Mutating a minibinder against a Bacteroidales fumarylacetoacetase-like protein

The starting design was an 86-residue helical minibinder, modeled against a fumarylacetoacetase-like C-terminal domain-containing protein from Bacteroidales. All structures and binding effects described here came from computation rather than measurement.

Target sequence: MKILSFDRKPGSAVDTPIGVEMLPDSSIIKDGKPFFVPSFSNEWSYRLGLALRNGRLGKNVGERFASRYIDAMALCVITRPDDAVAAHEGLQHALLNCHEGAIILGEWMPLTDSAAPLTATIGDFTADLSGEIEKGMALFSMASRAGVMKIGDIIVACNECFAMNLPVDTLVEGTLNQSPALHFRIK

Starting binder sequence: SLFPAYPHHARFIYLQGLAKVEEAREENDSAIKEEGKALLREAIRIARESLASGMSFPNPKADKKVRENFKETIAKSQKALEENSH

Modelled complex:
């Protein structure tokens, strides 16, 4: 199982040049478990994302058929070692962004209608994620042309920073459409 | 972007500038040092512009956190410029 994490802000077009990280499943921690901040970096950013799960083996999947493949969504938090990333340009990023807890994955939920409003909260911040399911399906279609999308593979469709350098013992809580979706504590 | 501009961009530019001035010190290279200082000035410019824009978050706690982060980025960038002025 792999994760494709796309560095695009919610609401942005999917046809512009987009940074993407391919992450191993060892980068995921389930929410509720503590995030132990890795010691190799001292400057950490925390970013809101929408995770979409693939439920069917797919190759060369047309965009209009992507809804047959994606079977769940989850709120997630992407963590990045900003000082290390800022000091290195290019290929070293793959090694810097694959740590345990690079993706803090919330509870899987049924997809809402892609035309329906989708609102997230994370801590004191609110984010409008309306339209991000549809954009994630376009990204899934694109990824399926480059390689096989296996059952359980994850697309993280967007990435928006909401915090930096959260103190030890901070509790992070998030919702999707007012339902509890994610929580974890900084350790 | 669904948040009002969160200050990550300005803070990341500061981190890039900081990395460059540290590299310049290690390499004894004045061109790299000026590149780092230019990034530090850019971080200040963006943070000051953001604070002056009158942008606000509906949640007062979020608004305060954002403004404090911009101010901190300015202070850190100014300190780094001062430490690398010579």
């Amino acid at each position: 199982m792999k994760i494709l994490s796309f560095d695009r802000k919610p609401g942005s077009a999917v046809d512009t040049p987009i940074g993407v990280e391919m992450l191993p499943d060892s980068s995921i921690i389930k929410d509720g478990k503590p995030f132990f901040v890795p010691s190799f970096s001292n400057e950490w950013s925390y970013r809101l994302g929408l995770a979409l799960r693939n439920g069917r083996l797919g190759k060369n999947v047309g965009e209009r058929f992507a809804s047959r493949y994606i079977d769940a969504m989850a709120l997630c938090v992407i963590t990045r070692p900003d000082d290390a990333v800022a000091a290195h340009e290019g290929l070293q990023h793959a090694l810097l962004n694959c740590h345990e807890g690079a993706i803090i994955l919330g509870e899987w939920m049924p997809l809402t209608d892609s035309a329906a409003p989708l609102t997230a909260t994370i801590g004191d911040f609110t984010a409008d994620l309306s339209g991000e399911i549809e954009k994630g399906m376009a990204l899934f279609s694109m990824a399926s042309r480059a390689g096989v999308m296996k059952i359980g593979d994850i697309i993280v469709a967007c990435n928006e920073c909401f915090a930096m350098n959260l103190p030890v013992d901070t509790l992070v809580e998030g919702t999707l459409n007012q339902s509890p979706a994610l929580h974890f504590r900084i350790k | 972007s669904l948040f009002p501009a969160y200050p990550h961009h300005a803070r990341f530019i500061y981190l890039q500038g900081l990395a460059k001035v540290e590299e310049a010190r290690e390499e004894n290279d004045s061109a790299i040092k000026e590149e780092g200082k230019a990034l530090l000035r850019e971080a200040i410019r963006i943070a000051r512009e953001s604070l002056a824009s009158g942008m606000s978050f509906p949640n007062p706690k979020a608004d305060k956190k954002v403004r404090e982060n911009f101010k901190e980025t300015i202070a850190k960038s100014q300190k780094a410029l001062e430490e690398n002025s010579h």

The binder sat mainly on its first helix. Near the start of that helix, its F3 and Y6 lay against a largely hydrophobic patch that included target F125 and F162. Binder H8 hydrogen-bonded to target R47 and D82, and binder R11 rested on target M164. Farther along, binder F12, L15, Q16 and A19 covered the target's helical stretch from D82 to A87. A loop and the third helix of the binder, from F57 to V66, formed a second contact area around target D124 and F125.

Each round tested a mutation on the best design so far, called the incumbent.

1. With R11V applied, predicted binding to the target was greatly reduced. In the first helix, R11 had lain against target M164, and the valine variant could not be placed on the target with confidence. Arginine has a long aliphatic stem beneath its charge, and a short, branched valine probably could not supply the same reach. The starting design remained the incumbent.

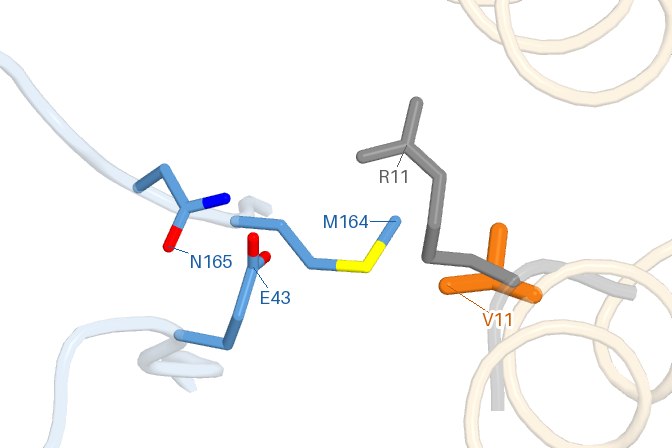
R11V is overlaid on the earlier pose, with the old side chain in gray, the new one in orange and target E43, M164 and N165 in blue. Throughout, dashed lines are the polar contacts of just the one model drawn; the discussion ignores those that don't recur across predictions.

2. In the F12Y variant, modeled recognition of the target was far poorer. The binder's F12 ring had nestled against target D82, V85 and A86, and no reliable binding arrangement emerged with tyrosine. Since tyrosine adds only a hydroxyl, the site may have lacked either room for that group or a partner to compensate for its burial.

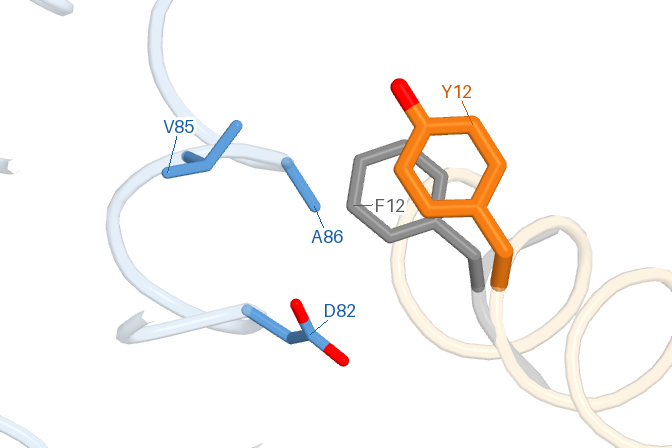
F12Y is superimposed on the earlier pose beside target D82, V85 and A86.

3. Under F12Q, the interface was predicted to become much weaker. Glutamine put a flexible, polar amide where the ring had met target V85 and A86, and the binder's placement was again uncertain. Together, the two substitutions suggested a need for a nonpolar surface of about phenylalanine's size, and F12 stayed.

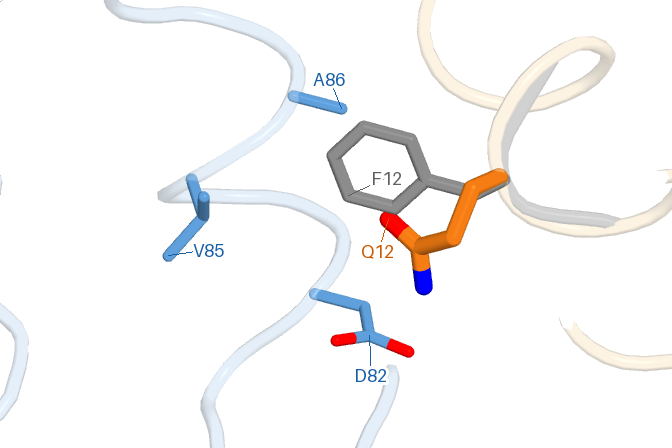
F12Q is laid onto the earlier pose with target D82, V85 and A86.

4. The next mutation modeled was Y6F, and it appeared to leave binding about the same. Phenylalanine kept the first-helix tyrosine's contacts with target F125 and C161 through M164, although binder F3 lost touch with target T126. The ring therefore seemed to do the work in this pose, with little help from the hydroxyl. The incumbent kept Y6.

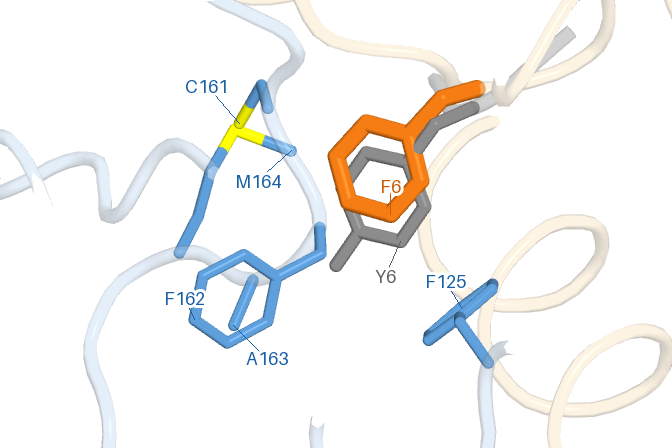
Y6F is shown with target F125, C161, F162, A163 and M164.

5. The P7A mutation boosted predicted affinity, and the variant became the incumbent. Both proline and alanine only grazed target M164, so direct contact did not explain the gain. The pose shifted, however: binder P4 met target F125, binder H8 met target S45, and binder H9 hydrogen-bonded to the backbone of target S12. Meanwhile, binder F3 left target F125, T126 and A127. Proline constrains the backbone and lacks an amide hydrogen, so replacing it with a small, helix-friendly residue may have let the first helix settle more favorably.

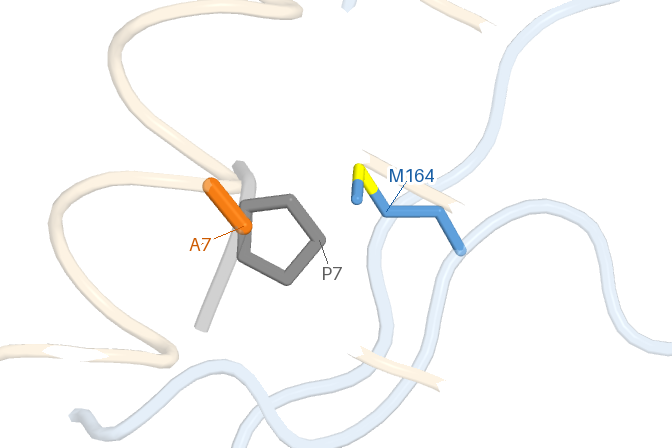
P7A is shown next to target M164.

6. With N69H applied to the new incumbent, computed binding was reduced. This third-helix position touched target M164 as either residue. Elsewhere, binder H8 traded its contact with target S45 for a hydrogen bond to R47, binder H9 lost its bond to target S12, and binder F12 lost a contact with target P10. The bulkier ring may have nudged the first helix, and the mutation was dropped.

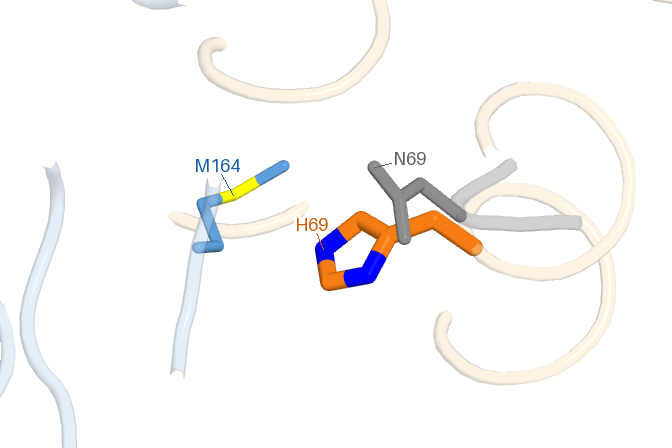
N69H is shown alongside target M164.

7. In the A62L variant, predicted recognition was poorer. Alanine in the binder's third helix had sat against target D124, whereas leucine reached target F125. That looked like a good hydrophobic match, but binder P4 lost its own contact with F125, and binder H9 and F12 lost theirs with target S12 and G11, respectively. The larger side chain seemed to cost more elsewhere than it gained locally, and A62 was retained.

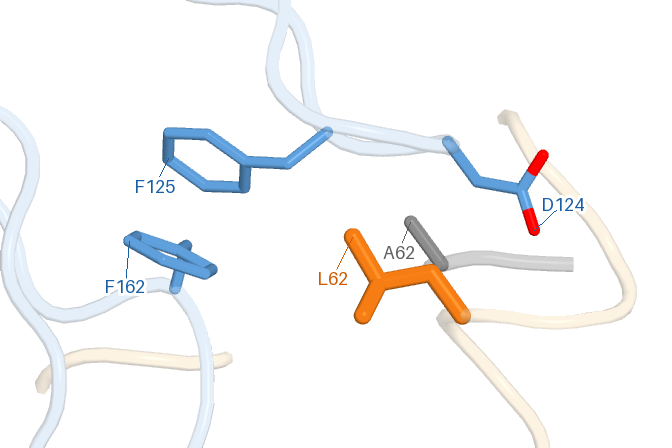
A62L is shown with target D124, F125 and F162.

8. Under N59K, the modeled interface became weaker. This binder loop residue lay against target D124, so a lysine might have been expected to form a salt bridge, but it merely touched the aspartate, as asparagine had. The contacts of binder H8, H9 and F12 changed just as in round 6. A nearby opposite charge was apparently not enough to help, and N59 stayed.

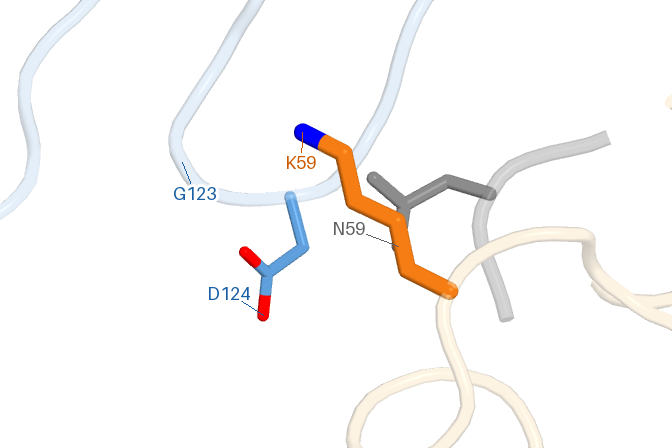
N59K is shown near target G123 and D124.

9. This round modeled A7L, which appeared to impair binding severely. Binder A7 had only brushed target M164, and although leucine offered more hydrophobic surface, the variant yielded no trustworthy pose. Leucine is comfortable in helices, so its bulk was the likelier problem. A light contact did not necessarily mean there was space to fill.

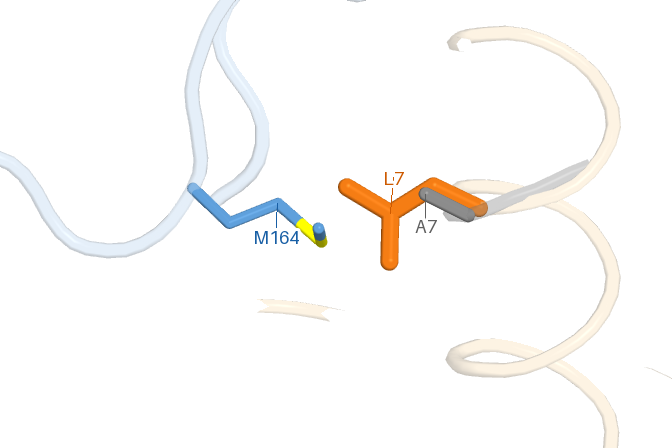
A7L is overlaid on the earlier pose beside target M164.

10. The N59S mutation compromised predicted affinity. Serine still touched target D124, but the hydrogen bond from binder H9 to target S12 disappeared. With both a longer and a shorter replacement faring worse, asparagine may have suited the shape of this loop, though the local contacts did not show why. The incumbent still carried only P7A.

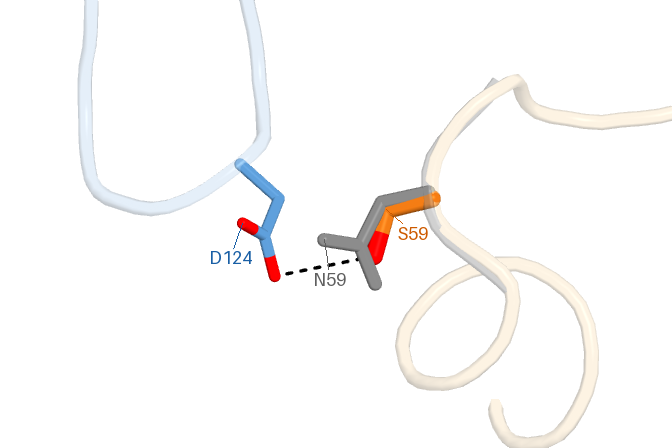
N59S is shown beside target D124, with the old binder laid onto the new pose.

11. With A5Y applied, predicted binding was enhanced, and A5Y/P7A became the incumbent. Near the start of the first helix, alanine had scarcely reached target V14, whereas tyrosine lay against target K9, P10 and I18. A broad ring suits the nonpolar surfaces of proline, isoleucine and a lysine stem, which plausibly explained the gain. Target K9 also acquired a contact with binder L2 and a hydrogen bond with binder Y6, while binder H8 exchanged target S45 for its bond to R47. Binder H9 and F12 lost their contacts with target S12 and P10, so those contacts, also lost in several poorer variants, were evidently dispensable here.

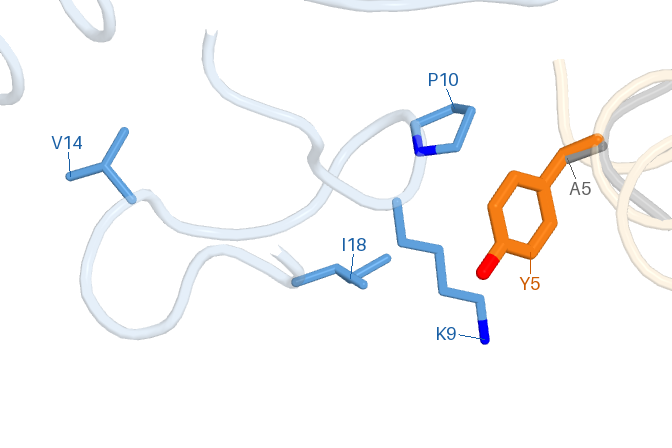
A5Y is shown with target K9, P10, V14 and I18.

12. In the Q16G variant, computed recognition was far poorer. Binder Q16 had rested on target A86, and with glycine no dependable pose was found. Glycine removes the side chain and also makes a helix less stable. Either effect could have loosened this part of the first helix, and the round did not separate them.

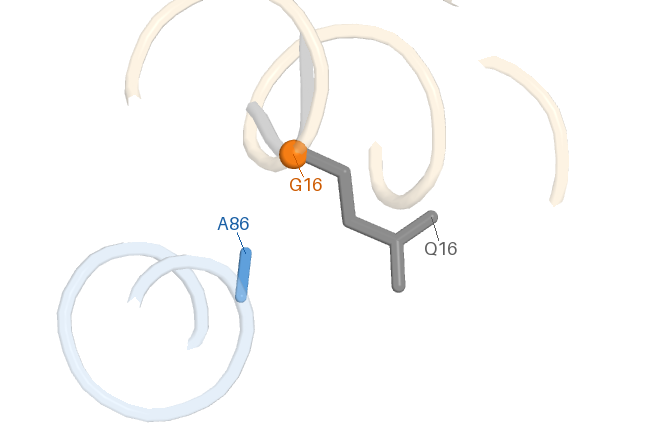
Q16G is superimposed on the earlier pose next to target A86.

13. Under H8L, the interface was predicted to weaken sharply. Binder H8 had hydrogen-bonded to target R47 and D82 while lying against C161 and M164, and the leucine variant had no convincing placement. Leucine could in principle supply nonpolar contact, but its side chain cannot form hydrogen bonds. It probably left the two charged target residues without their partner.

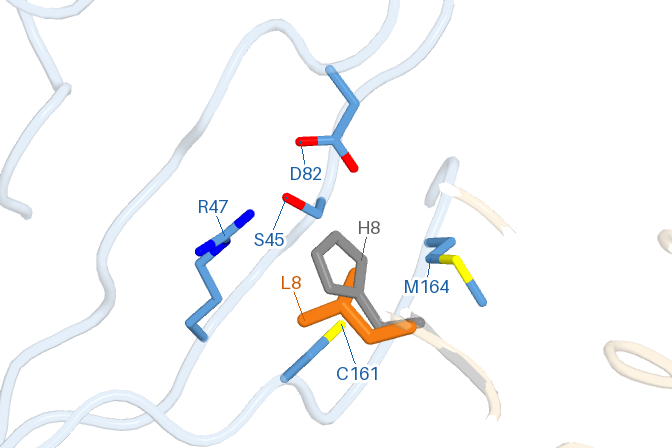
H8L is laid onto the earlier pose among target S45, R47, D82, C161 and M164.

14. The mutation modeled here was A7V, and it appeared to impair binding greatly. Valine made fuller contact with target M164 than alanine had, but binder Y5 came away from target P10 and I18, and binder Y6 lost its hydrogen bond to target K9. Proline, leucine and valine had now all fared worse than alanine, suggesting that the helix sat best with a small residue here.

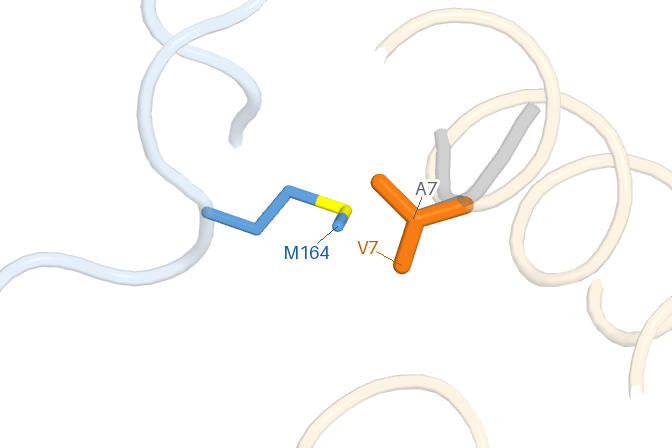
A7V is shown against target M164.

15. The H8Y mutation badly compromised predicted affinity. The variant could not be positioned reliably, even though tyrosine is both aromatic and able to hydrogen-bond. Its hydroxyl lies much farther from the backbone than histidine's nitrogens, probably too far to reproduce the bonds to target R47 and D82. Read alongside H8L, this pointed to a site that needed both polarity and compact geometry.

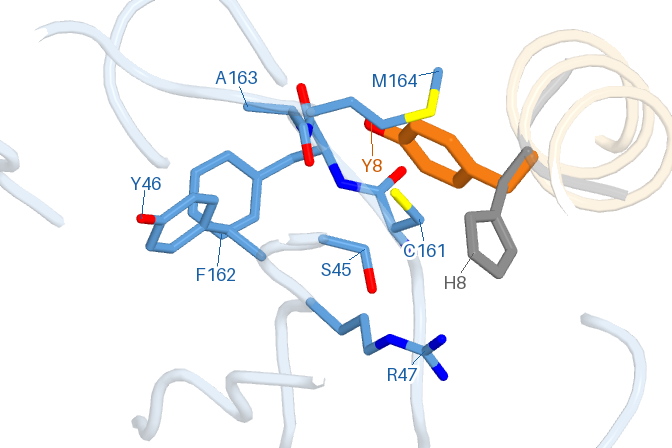
H8Y is overlaid on the earlier pose with target S45 through R47 and C161 through M164.

16. With P4K applied, modeled binding was greatly reduced. Lysine kept the proline's contact with target F125, and binder R11 even gained a salt bridge to target E43. However, binder L2 parted from target K9, and binder Y5 from target P10 and I18. Proline often suits the first turn of a helix, and its rigidity here may have held those neighbors in place. P4 was retained.

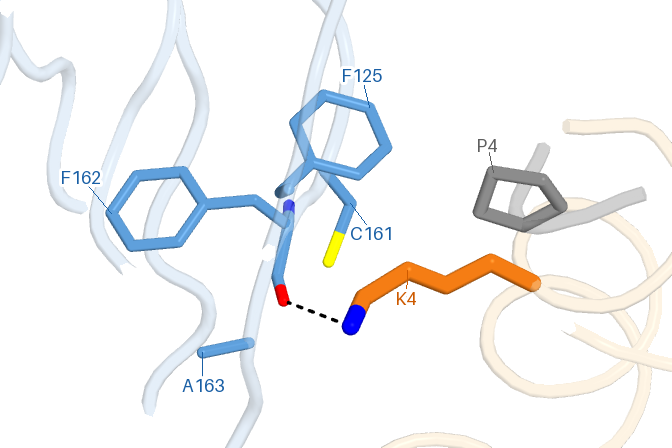
P4K is shown with target F125, C161, F162 and A163.

17. In the L2F variant, predicted recognition was much poorer. Binder L2 had touched both K9 and P10 of the target, but phenylalanine kept only K9. Binder S1 gained a backbone hydrogen bond to that lysine, while binder Y6 lost its bond to it and binder Y5 again left target P10 and I18. The larger ring may have crowded the arrangement around Y5, and the incumbent stood.

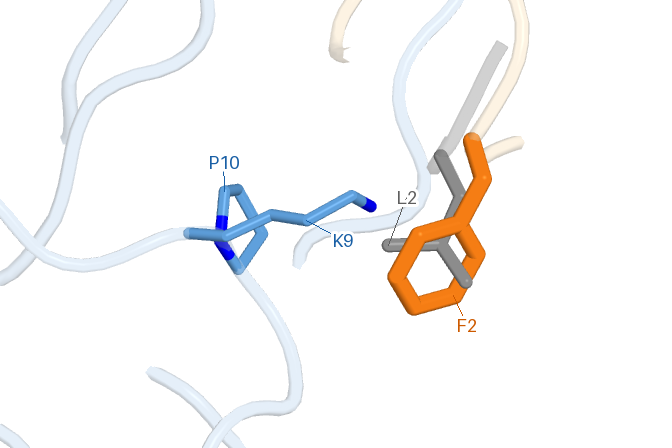
L2F is shown beside target K9 and P10.

18. Under L15M, the computed interface became far weaker. Methionine at this first-helix position touched the same target residues as leucine, namely E43, D82 and D83, so the contacts did not explain the drop. A flexible, unbranched chain may simply have fitted less snugly, and L15 stayed.

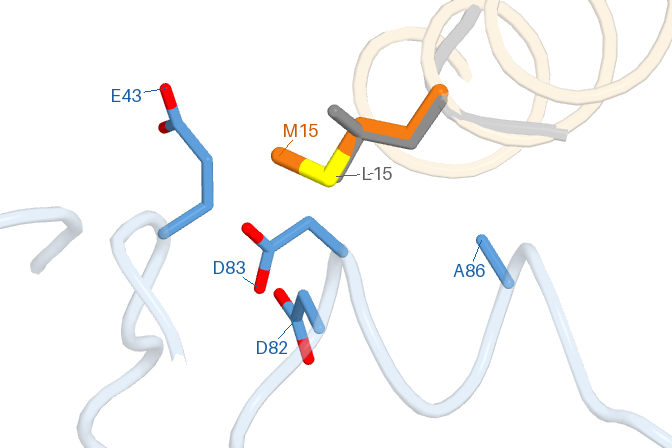
L15M is shown with target E43, D82, D83 and A86.

The best design overall was A5Y/P7A. It was predicted to bind far better than the starting design, and its interface was modeled with confidence.

Final binder sequence: SLFPYYAHHARFIYLQGLAKVEEAREENDSAIKEEGKALLREAIRIARESLASGMSFPNPKADKKVRENFKETIAKSQKALEENSH

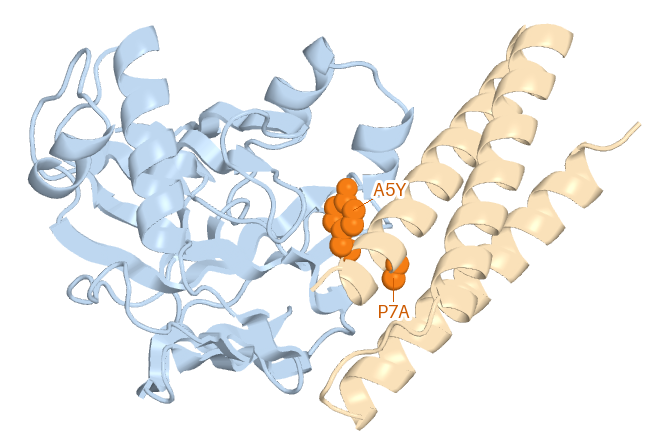
The whole final complex is shown with the target in pale blue, the binder in pale orange and the A5Y/P7A side chains as orange spheres.

For this target, the predictions favored an interface carried by the binder's first helix. At its center they favored a compact, hydrogen-bonding histidine at position 8, facing target R47 and D82, and a nonpolar phenylalanine at 12, against target D82, V85 and A86. Around these they preferred a long arginine at 11 over target M164, a branched leucine at 15 and glutamine at 16, although each was compared with only one alternative.

Near the start of that helix, the predictions favored tyrosine at 5 to cover target K9, P10 and I18, supported by leucine at 2, proline at 4 and a small alanine at 7. Either tyrosine or phenylalanine served at 6, but that comparison came before Y6 gained its hydrogen bond to target K9. In the second contact area, the preferred residues were asparagine at 59 and alanine at 62 beside target D124, and asparagine at 69 beside target M164.

The predictions argued against extra bulk at binder positions 2, 7, 62 and 69, polar groups at 12 and glycine at 16. They also disfavored mutations that gained a contact elsewhere while pulling binder Y5 away from target P10 and I18.